# Mutating a minibinder against a LytTR family transcriptional regulator

A phenylalanine on one strand of the target, a LytTR family transcriptional regulator, stood out in the modelled complex: side chains from two helices of an 85-residue minibinder, and from the loop between them, all gathered around its ring.

Target sequence: MKIIIFEDERHNAERLIQLLQKCLPVIDVVAIIESVEDGIKWFDNQDNTADLIFMDIQLSDGNCFELFERRDVQIPIVFTTAYDSFALQAFKVYSVDYLMKPIDVKDLKRAIEKYEYFKLPANSGVNISKIAEEFSKRENTRFIGKINNQLIYVKAKDIAHIHFADGLTWATTMTDQKIPLDYSLDQIEKLLDKNLFFRINRKLIIHIDAIKKITTYYNSRFILQLSPAVDVEAIISRERVNGFKAWLEGQTISS

Starting binder sequence: GRREEFYMEALIFLGVRLINFRSELDSVEEAEEFLRRNYALFRAAFAVEHNGDPEALRIADESFEEILPQLLRVFRKYLERRARQ

The predicted pose of the binder on its target:
């Protein structure tokens, strides 16, 4: 796994590398970047690639959001921070979006597990992408949701659809149970069996068995009726129409 | 100081969530609505932490008003790049 570390203090970077070596048998730290400006230079070189970024929010010359304003970073990111407050901790249980320093090995393992399915390196001599695909077809994939102060599991096989509304990601089960998830649709899409689930637009992923009716819609698109019903219009986006047709016909779709 | 800490706590919470959810947002207006809703969540937890201290809440609210334009610029640039791909 090729890793970039954004960290302006050497001791913190060395500690993170030691923890990563405990979590992953083979790592390749391809860069340690201390500043926004050095980050820009790194991304400007097309030969520079990585699988995962660990990014301190505060760098020597600014914060990482200044980097994101200036460059398109599409590599998965695990954020790190020295700031530890009740407000930040109140959401830590469901979120692996950031790690508080000093980093705990259990939290690091959870963060790695969440992102492990986004991309696997092909340099192991084994077809890792094919292994990940076979694993994602197992119906043992689970998501963690929170209702009030209780953690609950939602099995992927029980999900009818997932949608983004009101600032939250909502899973609706086949039995019409609605569960908020602390995942983006991009994260969930990568973990789901692509033979069973299809993302019809930016805000909605559906299970094939949730489709009740398919109707033509403006501009050669489709609108779906789902069972259970969803609170948003289930319109296939223009760019996804051909993929949707192929998916319905039982063809495997690469993402 | 205390003001910088509250600013960074709000920036971390809002900025990380924006980056992770940006692909689900279709406009700058929707991104602003998203950030305001998430600030309300942050503010509720922040108020509990500080026992409702009016000065702490004022600093957090002022910090949010500074952070919001920055994060909307980040999102606007992302949206422009997404439209060209």
């Amino acid at each position: 796994m090729k890793i970039i570390i954004f960290e302006d203090e050497r001791h913190n970077a060395e500690r993170l590398i030691q923890l990563l070596q405990k979590c992953l048998p083979v790592i390749d730290v391809v860069a340690i970047i201390e500043s926004v400006e050095d980050g820009i230079k790194w991304f400007d070189n097309q030969d520079n690639t990585a699988d995962l970024i660990f990014m301190d929010i505060q760098l020597s010359d600014g914060n990482c959001f200044e980097l994101f304003e200036r460059r398109d970073v599409q590599i998965p990111i695990v954020f790190t921070t020295a700031y530890d407050s009740f407000a930040l901790q109140a959401f830590k249980v469901y979120s692996v979006d950031y790690l508080m320093k000093p980093i705990d090995v259990k939290d690091l393992k959870r963060a790695i597990e969440k992102y492990e399915y986004f991309k696997l390196p092909a340099n192991s001599g084994v077809n890792i992408s094919k292994i990940a695909e076979e694993f994602s077809k197992r119906e043992n994939t689970r998501f963690i949701g929170k209702i009030n102060n209780q953690l609950i599991y939602v099995k992927a096989k029980d999900i009818a659809h997932i949608h983004f509304a009101d600032g939250l990601t909502w899973a609706t089960t086949m039995t019409d149970q609605k569960i908020p998830l602390d995942y983006s649709l991009d994260q969930i899409e990568k973990l789901l069996d692509k033979n069973l689930f299809f993302r019809i637009n930016r805000k909605l992923i559906i299970h094939i068995d949730a489709i009740k009716k398919i109707t033509t819609y403006y501009n050669s698109r489709f609108i779906l009726q789902l069972s259970p019903a969803v609170d948003v219009e289930a319109i296939i986006s223009r760019e996804r129409v051909n993929g949707f047709k192929a998916w319905l016909e039982g063809q495997t779709i690469s993402s | 100081g205390r003001r910088e800490e509250f600013y960074m706590e709000a920036l971390i919470f809002l900025g990380v969530r924006l980056i992770n959810f940006r692909s689900e947002l279709d406009s700058v207006e929707e991104a602003e609505e998203f950030l305001r809703r998430n600030y309300a969540l942050f503010r509720a937890a922040f108020a509990v932490e500080h026992n409702g201290d009016p000065e702490a809440l004022r600093i957090a609210d002022e910090s949010f008003e500074e952070i919001l334009p920055q994060l909307l610029r980040v999102f606007r640039k992302y949206l422009e790049r997404r439209a060209r791909q």

That residue was target F164. Elsewhere, the binder's first helix ran past target Y83, L88 and F79, its second lay against F86, A87 and F91, and its third covered F65, F68 and E69. All structures and binding effects here were computed, and only experiments could confirm them. In each round, mutations were made in the best design so far and judged against it.

## Round 1: E5→F, L11→N, R17→D, F21→L

E5→F, L11→N, R17→D and F21→L, all in the first helix, were together predicted to weaken binding greatly, and were dropped. No reliable binding pose emerged. Binder E5 had touched target Y83, L11 had met N63 and F65, and F21 had rested on F164, Y183 and S184. Replacing R17 with aspartate may have turned its salt bridge to target D182 into repulsion, but no single mutation could be blamed.

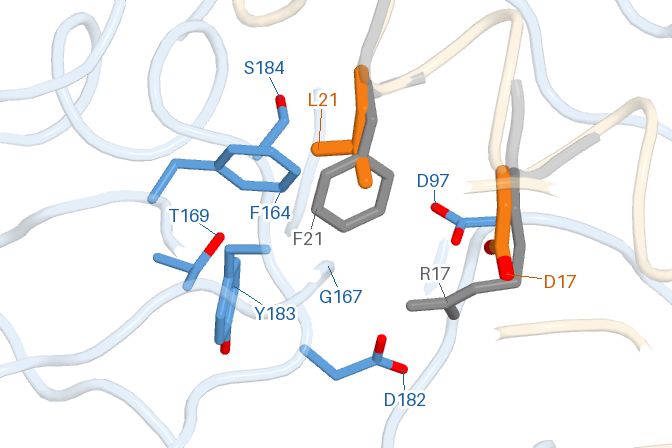
F21→L and R17→D laid onto the earlier pose near target F164, D182 and Y183, with old side chains gray, new ones orange and target residues blue. Throughout, dashed lines are the polar contacts of just the one model drawn; some don't hold up in repeat predictions, and the text doesn't count them.

## Round 2: L11→F, R17→Y, A45→V, K77→E

The combination of L11→F, R17→Y, A45→V and K77→E scored far below the starting design and was discarded. Again the complex could not be modelled with confidence. Tyrosine could not supply R17's charge to target D182, and glutamate put an acid where K77 had touched target E69. Larger side chains may also have crowded L11's place on target F65 and A45's on F86 and A87.

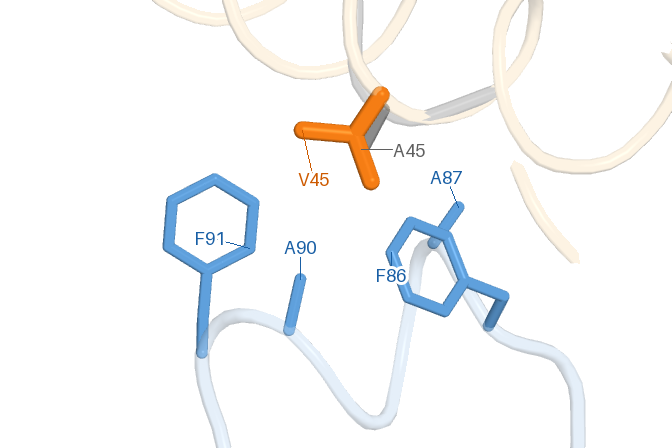
A45→V laid onto the earlier pose beside target F86, A87, A90 and F91.

## Round 3: F13→Y

F13→Y left predicted binding about the same, so F13 stayed. Both rings packed from the first helix against target F91, and the added hydroxyl found no hydrogen-bond partner on the target.

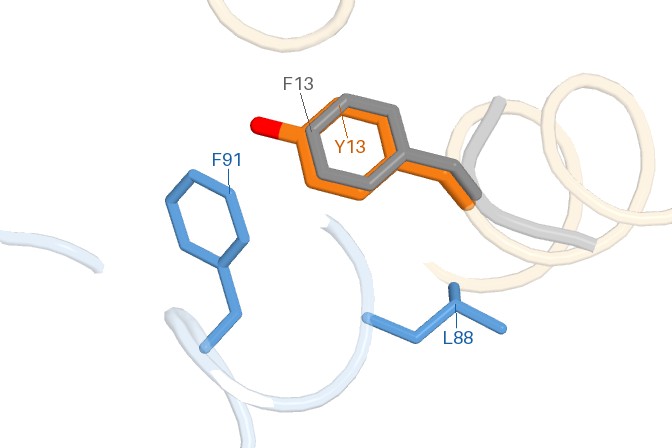
F13→Y beside target L88 and F91.

## Round 4: L71→R

L71→R, in the third helix, was predicted to weaken binding sharply and was not kept. Leucine had lain against target F65, whereas the arginine variant had no dependable pose. A long, charged side chain probably suited this hydrophobic contact poorly, and may have disturbed the binder's own packing too.

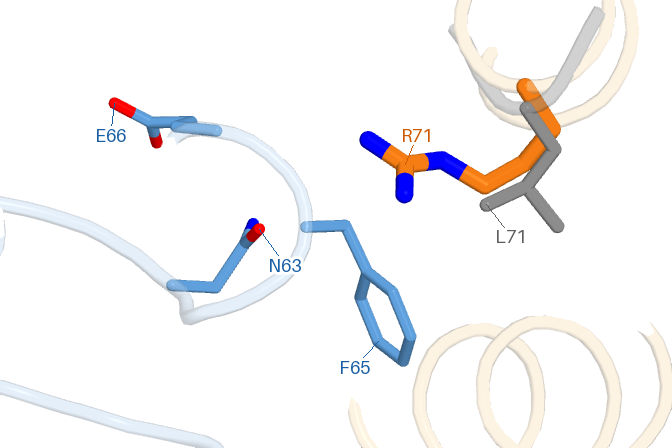
L71→R laid onto the earlier pose near target N63, F65 and E66.

## Round 5: F13→W, R17→Q, N20→L, R37→P

With F13→W, R17→Q, N20→L and R37→P, the binder scored below the starting design, which remained in place. W13 reached target A87 as well as F91, and binder Q17 and V16 also touched F91. However, Q17 lost the salt bridge to target D182, L20 lost the hydrogen bonds to D97 and S184, and P37 no longer met D166. The lost polar contacts, or a proline straining the second helix, may have outweighed the added packing.

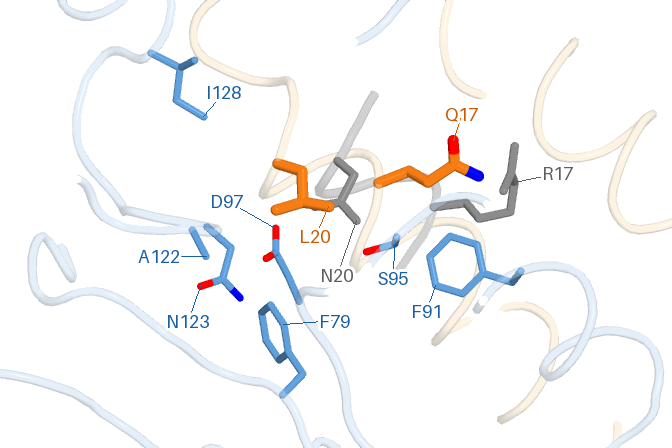
N20→L and R17→Q near target F79, F91 and D97.

## Round 6: V48→L

V48→L made no appreciable difference to predicted binding and was set aside. Valine and leucine both touched target F86 from the second helix, and the extra carbon reached nothing new.

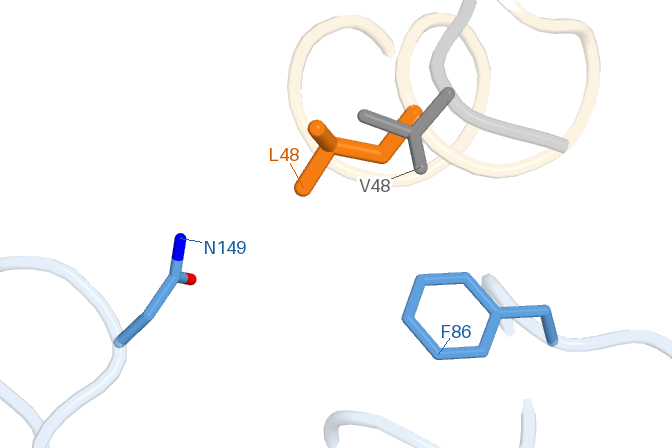
V48→L with target F86 and N149.

## Round 7: R82→E

R82→E scored level with the starting design, and arginine was retained. Near the end of the third helix, R82 had packed on target R202 despite their like charges, and glutamate formed a salt bridge there instead. Other polar contacts appeared, but binder I19 left target F65 and binder R81 lost its hydrogen bonds to the backbone of F68 and E69. The gains and losses may have cancelled.

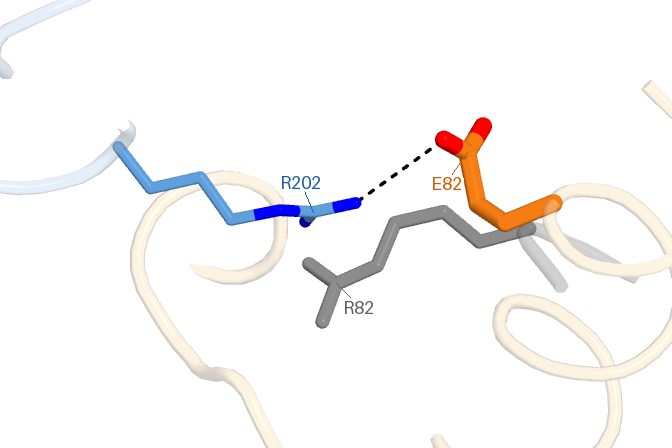
R82→E beside target R202.

## Round 8: F34→R

Predicted binding was essentially unchanged by F34→R, which was not adopted. F34 had packed from the second helix on target F164 and G167, while arginine made no lasting contact. The pose shifted, binder F21 and E24 came off F164, and binder S23 lost its hydrogen bond to D186. The contacts did not explain why these losses cost so little.

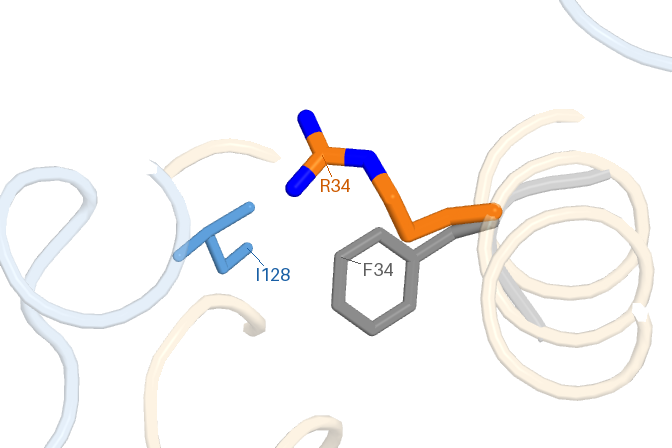
F34→R with the old binder laid onto the new pose and target I128 drawn.

## Round 9: E24→Q

E24→Q was predicted to strengthen binding, and the variant became the best design so far. In the loop after the first helix, E24 had formed a salt bridge with target R199 but also sat close to the negatively charged D186. Glutamine gave up the bridge and a hydrogen bond to D186's backbone. It kept the packing on F164 and L185 and the bond to L185's backbone, and added contact with S184. Relief from repulsion plausibly mattered more than the lost ion pair.

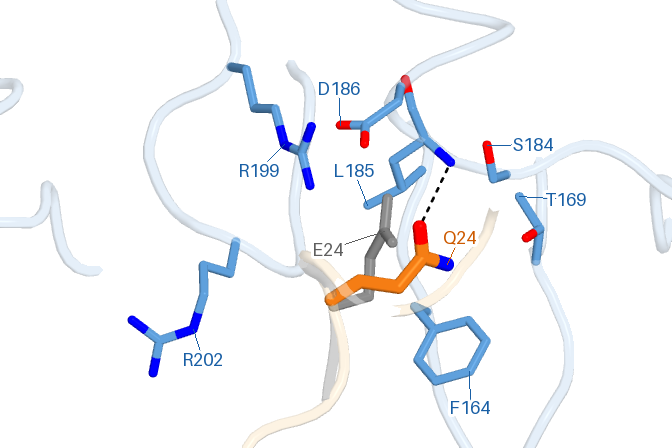
E24→Q among target F164, S184, L185, D186 and R199.

## Round 10: F21→Y

F21→Y scored about even with the best design so far, the Q24 variant, and was not taken up. Tyrosine preserved the packing on target F164, Y183 and S184 and added a hydrogen bond to Y183's backbone. That bond may only have repaid the cost of taking a hydroxyl away from water.

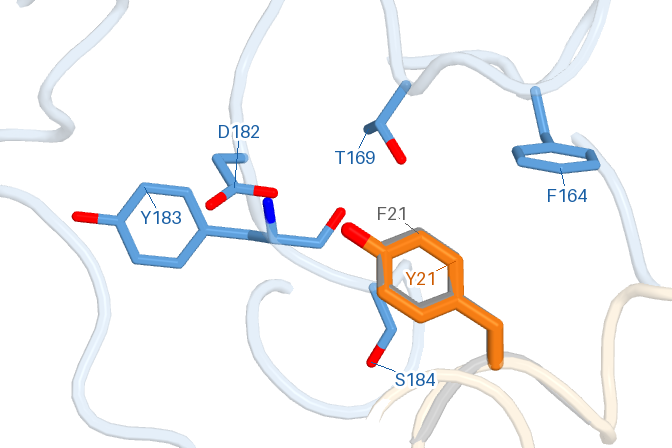
F21→Y beside target F164, Y183 and S184.

## Round 11: L25→V

L25→V was predicted neither to strengthen nor to weaken binding, so leucine remained. The shorter loop side chain still reached target F164. Contacts gained elsewhere, binder F34 with G167 and binder E49 with S85, brought no evident benefit.

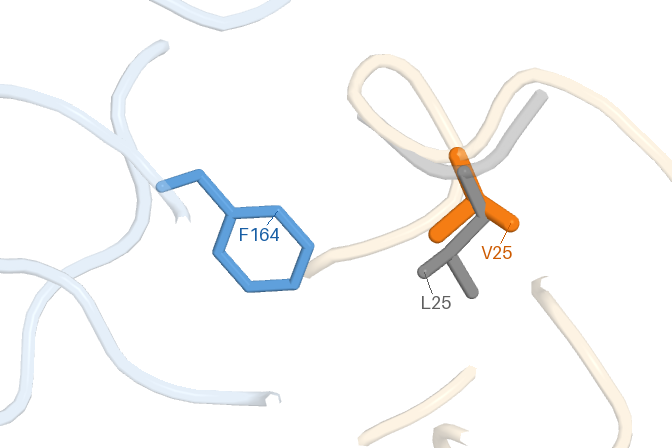
L25→V against target F164.

## Round 12: I12→T

I12→T scored above the best design so far and was carried forward with Q24. From the first helix, isoleucine had packed on target I57, Y83 and L88. Threonine kept I57 and L88 but exchanged Y83 for T81. A smaller, partly polar side chain may have fitted better beside that target threonine, although no new hydrogen bond supported this reading.

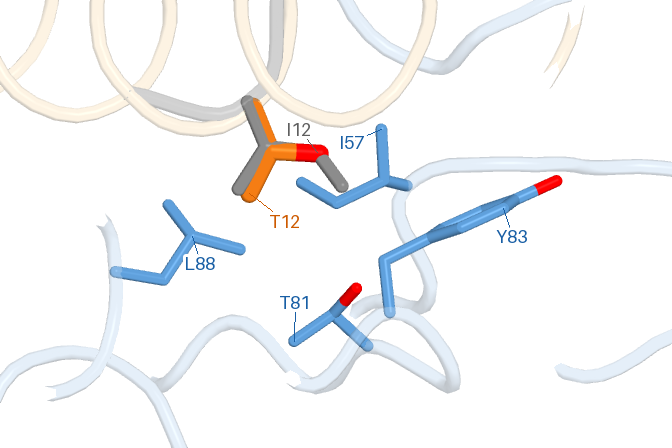
I12→T among target I57, T81, Y83 and L88.

## Round 13: E9→L, F21→Y, L25→M, A44→E

Together, E9→L, F21→Y, L25→M and A44→E were predicted to strengthen binding, and all four joined the best design so far. E9 had touched only target S85, whereas leucine also reached Y83 and L88, a natural setting for a hydrophobic side chain. Y21 hydrogen-bonded to the backbone of target Y183 and S184, M25 stayed on F164, and position 44 remained out of steady contact. Binder E49 gained a hydrogen bond to S85, while binder D26 lost its salt bridge to K203. F21→Y alone had been neutral in an earlier design, and the gain could not be assigned to any one mutation.

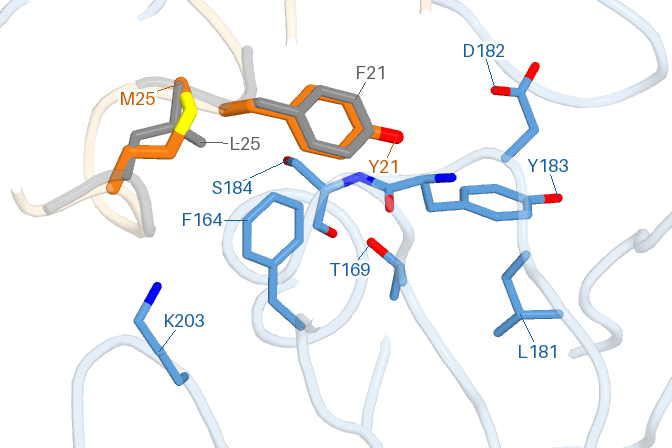
F21→Y and L25→M near target F164, Y183, S184 and K203.

## Round 14: R82→V

R82→V scored below the round 13 design and was rejected. Valine lost the contact with target R202. Despite new polar contacts elsewhere, binder I19 came off F65, binder R37 left G167, and binder E49 lost its hydrogen bond to S85. Since glutamate had been tolerated earlier, position 82 seemed to need a polar side chain able to reach R202, whichever its charge.

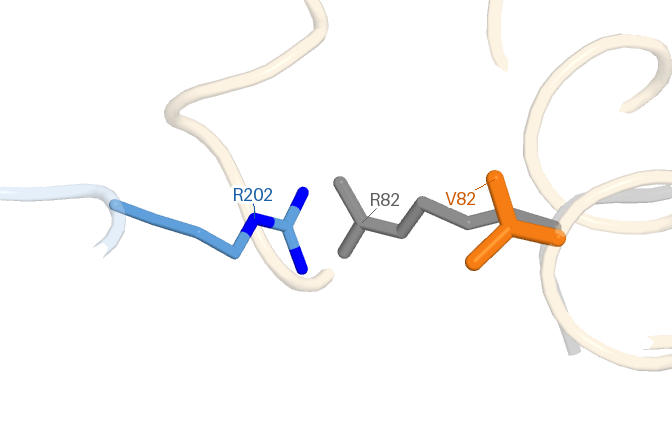
R82→V beside target R202.

## Round 15: A45→W

For A45→W the prediction was weaker binding, so alanine stayed. In the best design so far, A45 sat against target A87 and F91. Tryptophan added S85, but binder L41 lost F91, F42 lost A87 and E5 lost Y83. The bulky ring probably held neighbouring residues away from the target.

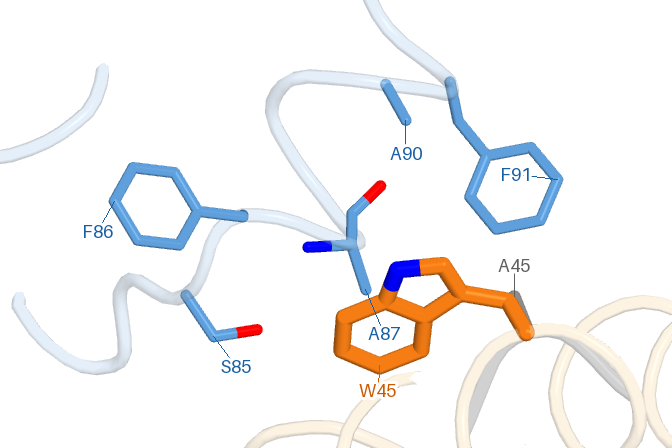
A45→W among target S85, F86, A87 and F91.

## Round 16: F34→Y

F34→Y was predicted to weaken binding and was left out. Tyrosine touched target F164 and G167 just as phenylalanine had, and the only loss was binder R37's contact with L168. The contacts offered little explanation, especially as arginine had been tolerated here in a shifted pose.

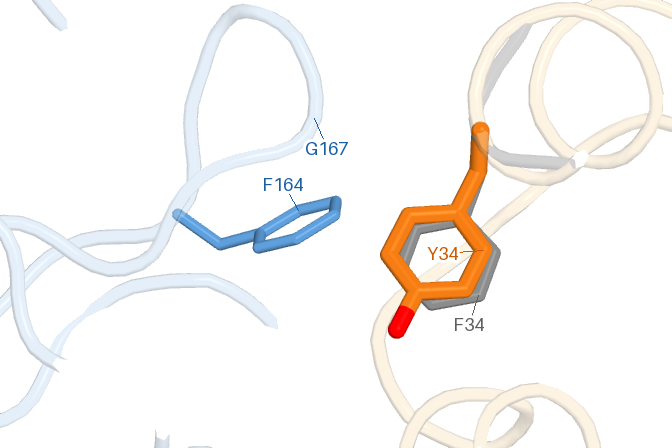
F34→Y against target F164 and G167.

## Round 17: L11→Y, V16→K, R22→E, Q24→N

The variant with L11→Y, V16→K, R22→E and Q24→N scored far below the best design so far and was abandoned. Y11 added contact with target I57 and a hydrogen bond to N63. K16 stayed on target F79 and reached V96 and the backbone of I77, but lost valine's contacts with D97 and Y98. E22 lost the hydrogen bond to target V73's backbone, and the shorter N24 no longer touched S184. Burying a charge against F79 may have been costly, though that was not tested alone.

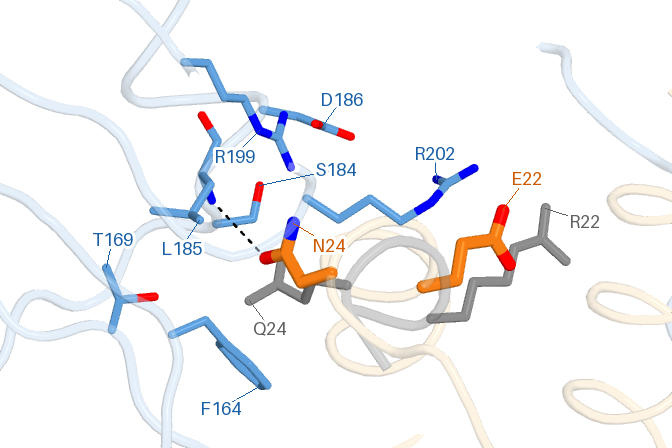
Q24→N and R22→E, with target F164, S184, L185 and D186 drawn.

## The final design

The round 13 design was the best overall, carrying E9→L, I12→T, F21→Y, E24→Q, L25→M and A44→E. Its interface was modelled with confidence, and it was predicted to bind far more strongly than the starting design.

Final binder sequence: GRREEFYMLALTFLGVRLINYRSQMDSVEEAEEFLRRNYALFREAFAVEHNGDPEALRIADESFEEILPQLLRVFRKYLERRARQ

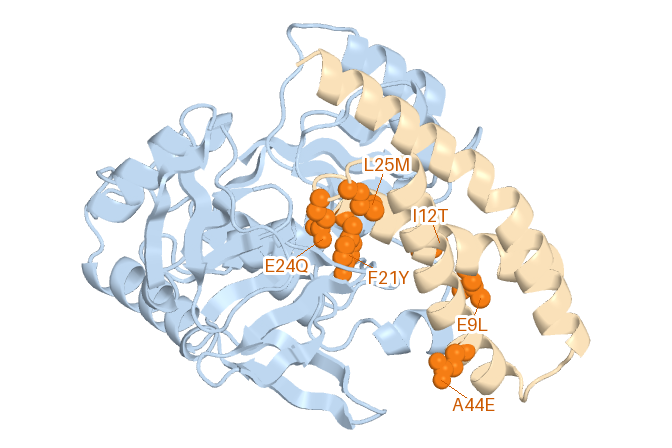
The final complex, with the target pale blue, the binder pale orange and the side chains that differ from the start as orange spheres.

## What the predictions favored

The predictions favored hydrophobic cover for the target's aromatic residues: binder L11, I19, L71 and V74 on F65, V16 on F79, L9 on Y83, and F13, L41 and A45 on F91. Around target F164 they favored a ring at binder position 21, with or without a hydroxyl, and accepted leucine, valine or methionine at 25.

The clearest single gains came from neutral glutamine at binder position 24, near target D186, and a small threonine at 12, beside I57 and T81. Position 82 did best with a charged side chain that reached target R202. Binder R17, paired with target D97 and D182, looked worth keeping, as did L11, although both were only ever changed alongside other residues.

The changes to avoid, by these predictions, were arginine at binder position 71, tryptophan at 45, valine at 82 and tyrosine at 34. An added salt bridge or hydrogen bond did not by itself improve predicted binding, so each was best judged together with the contacts it displaced.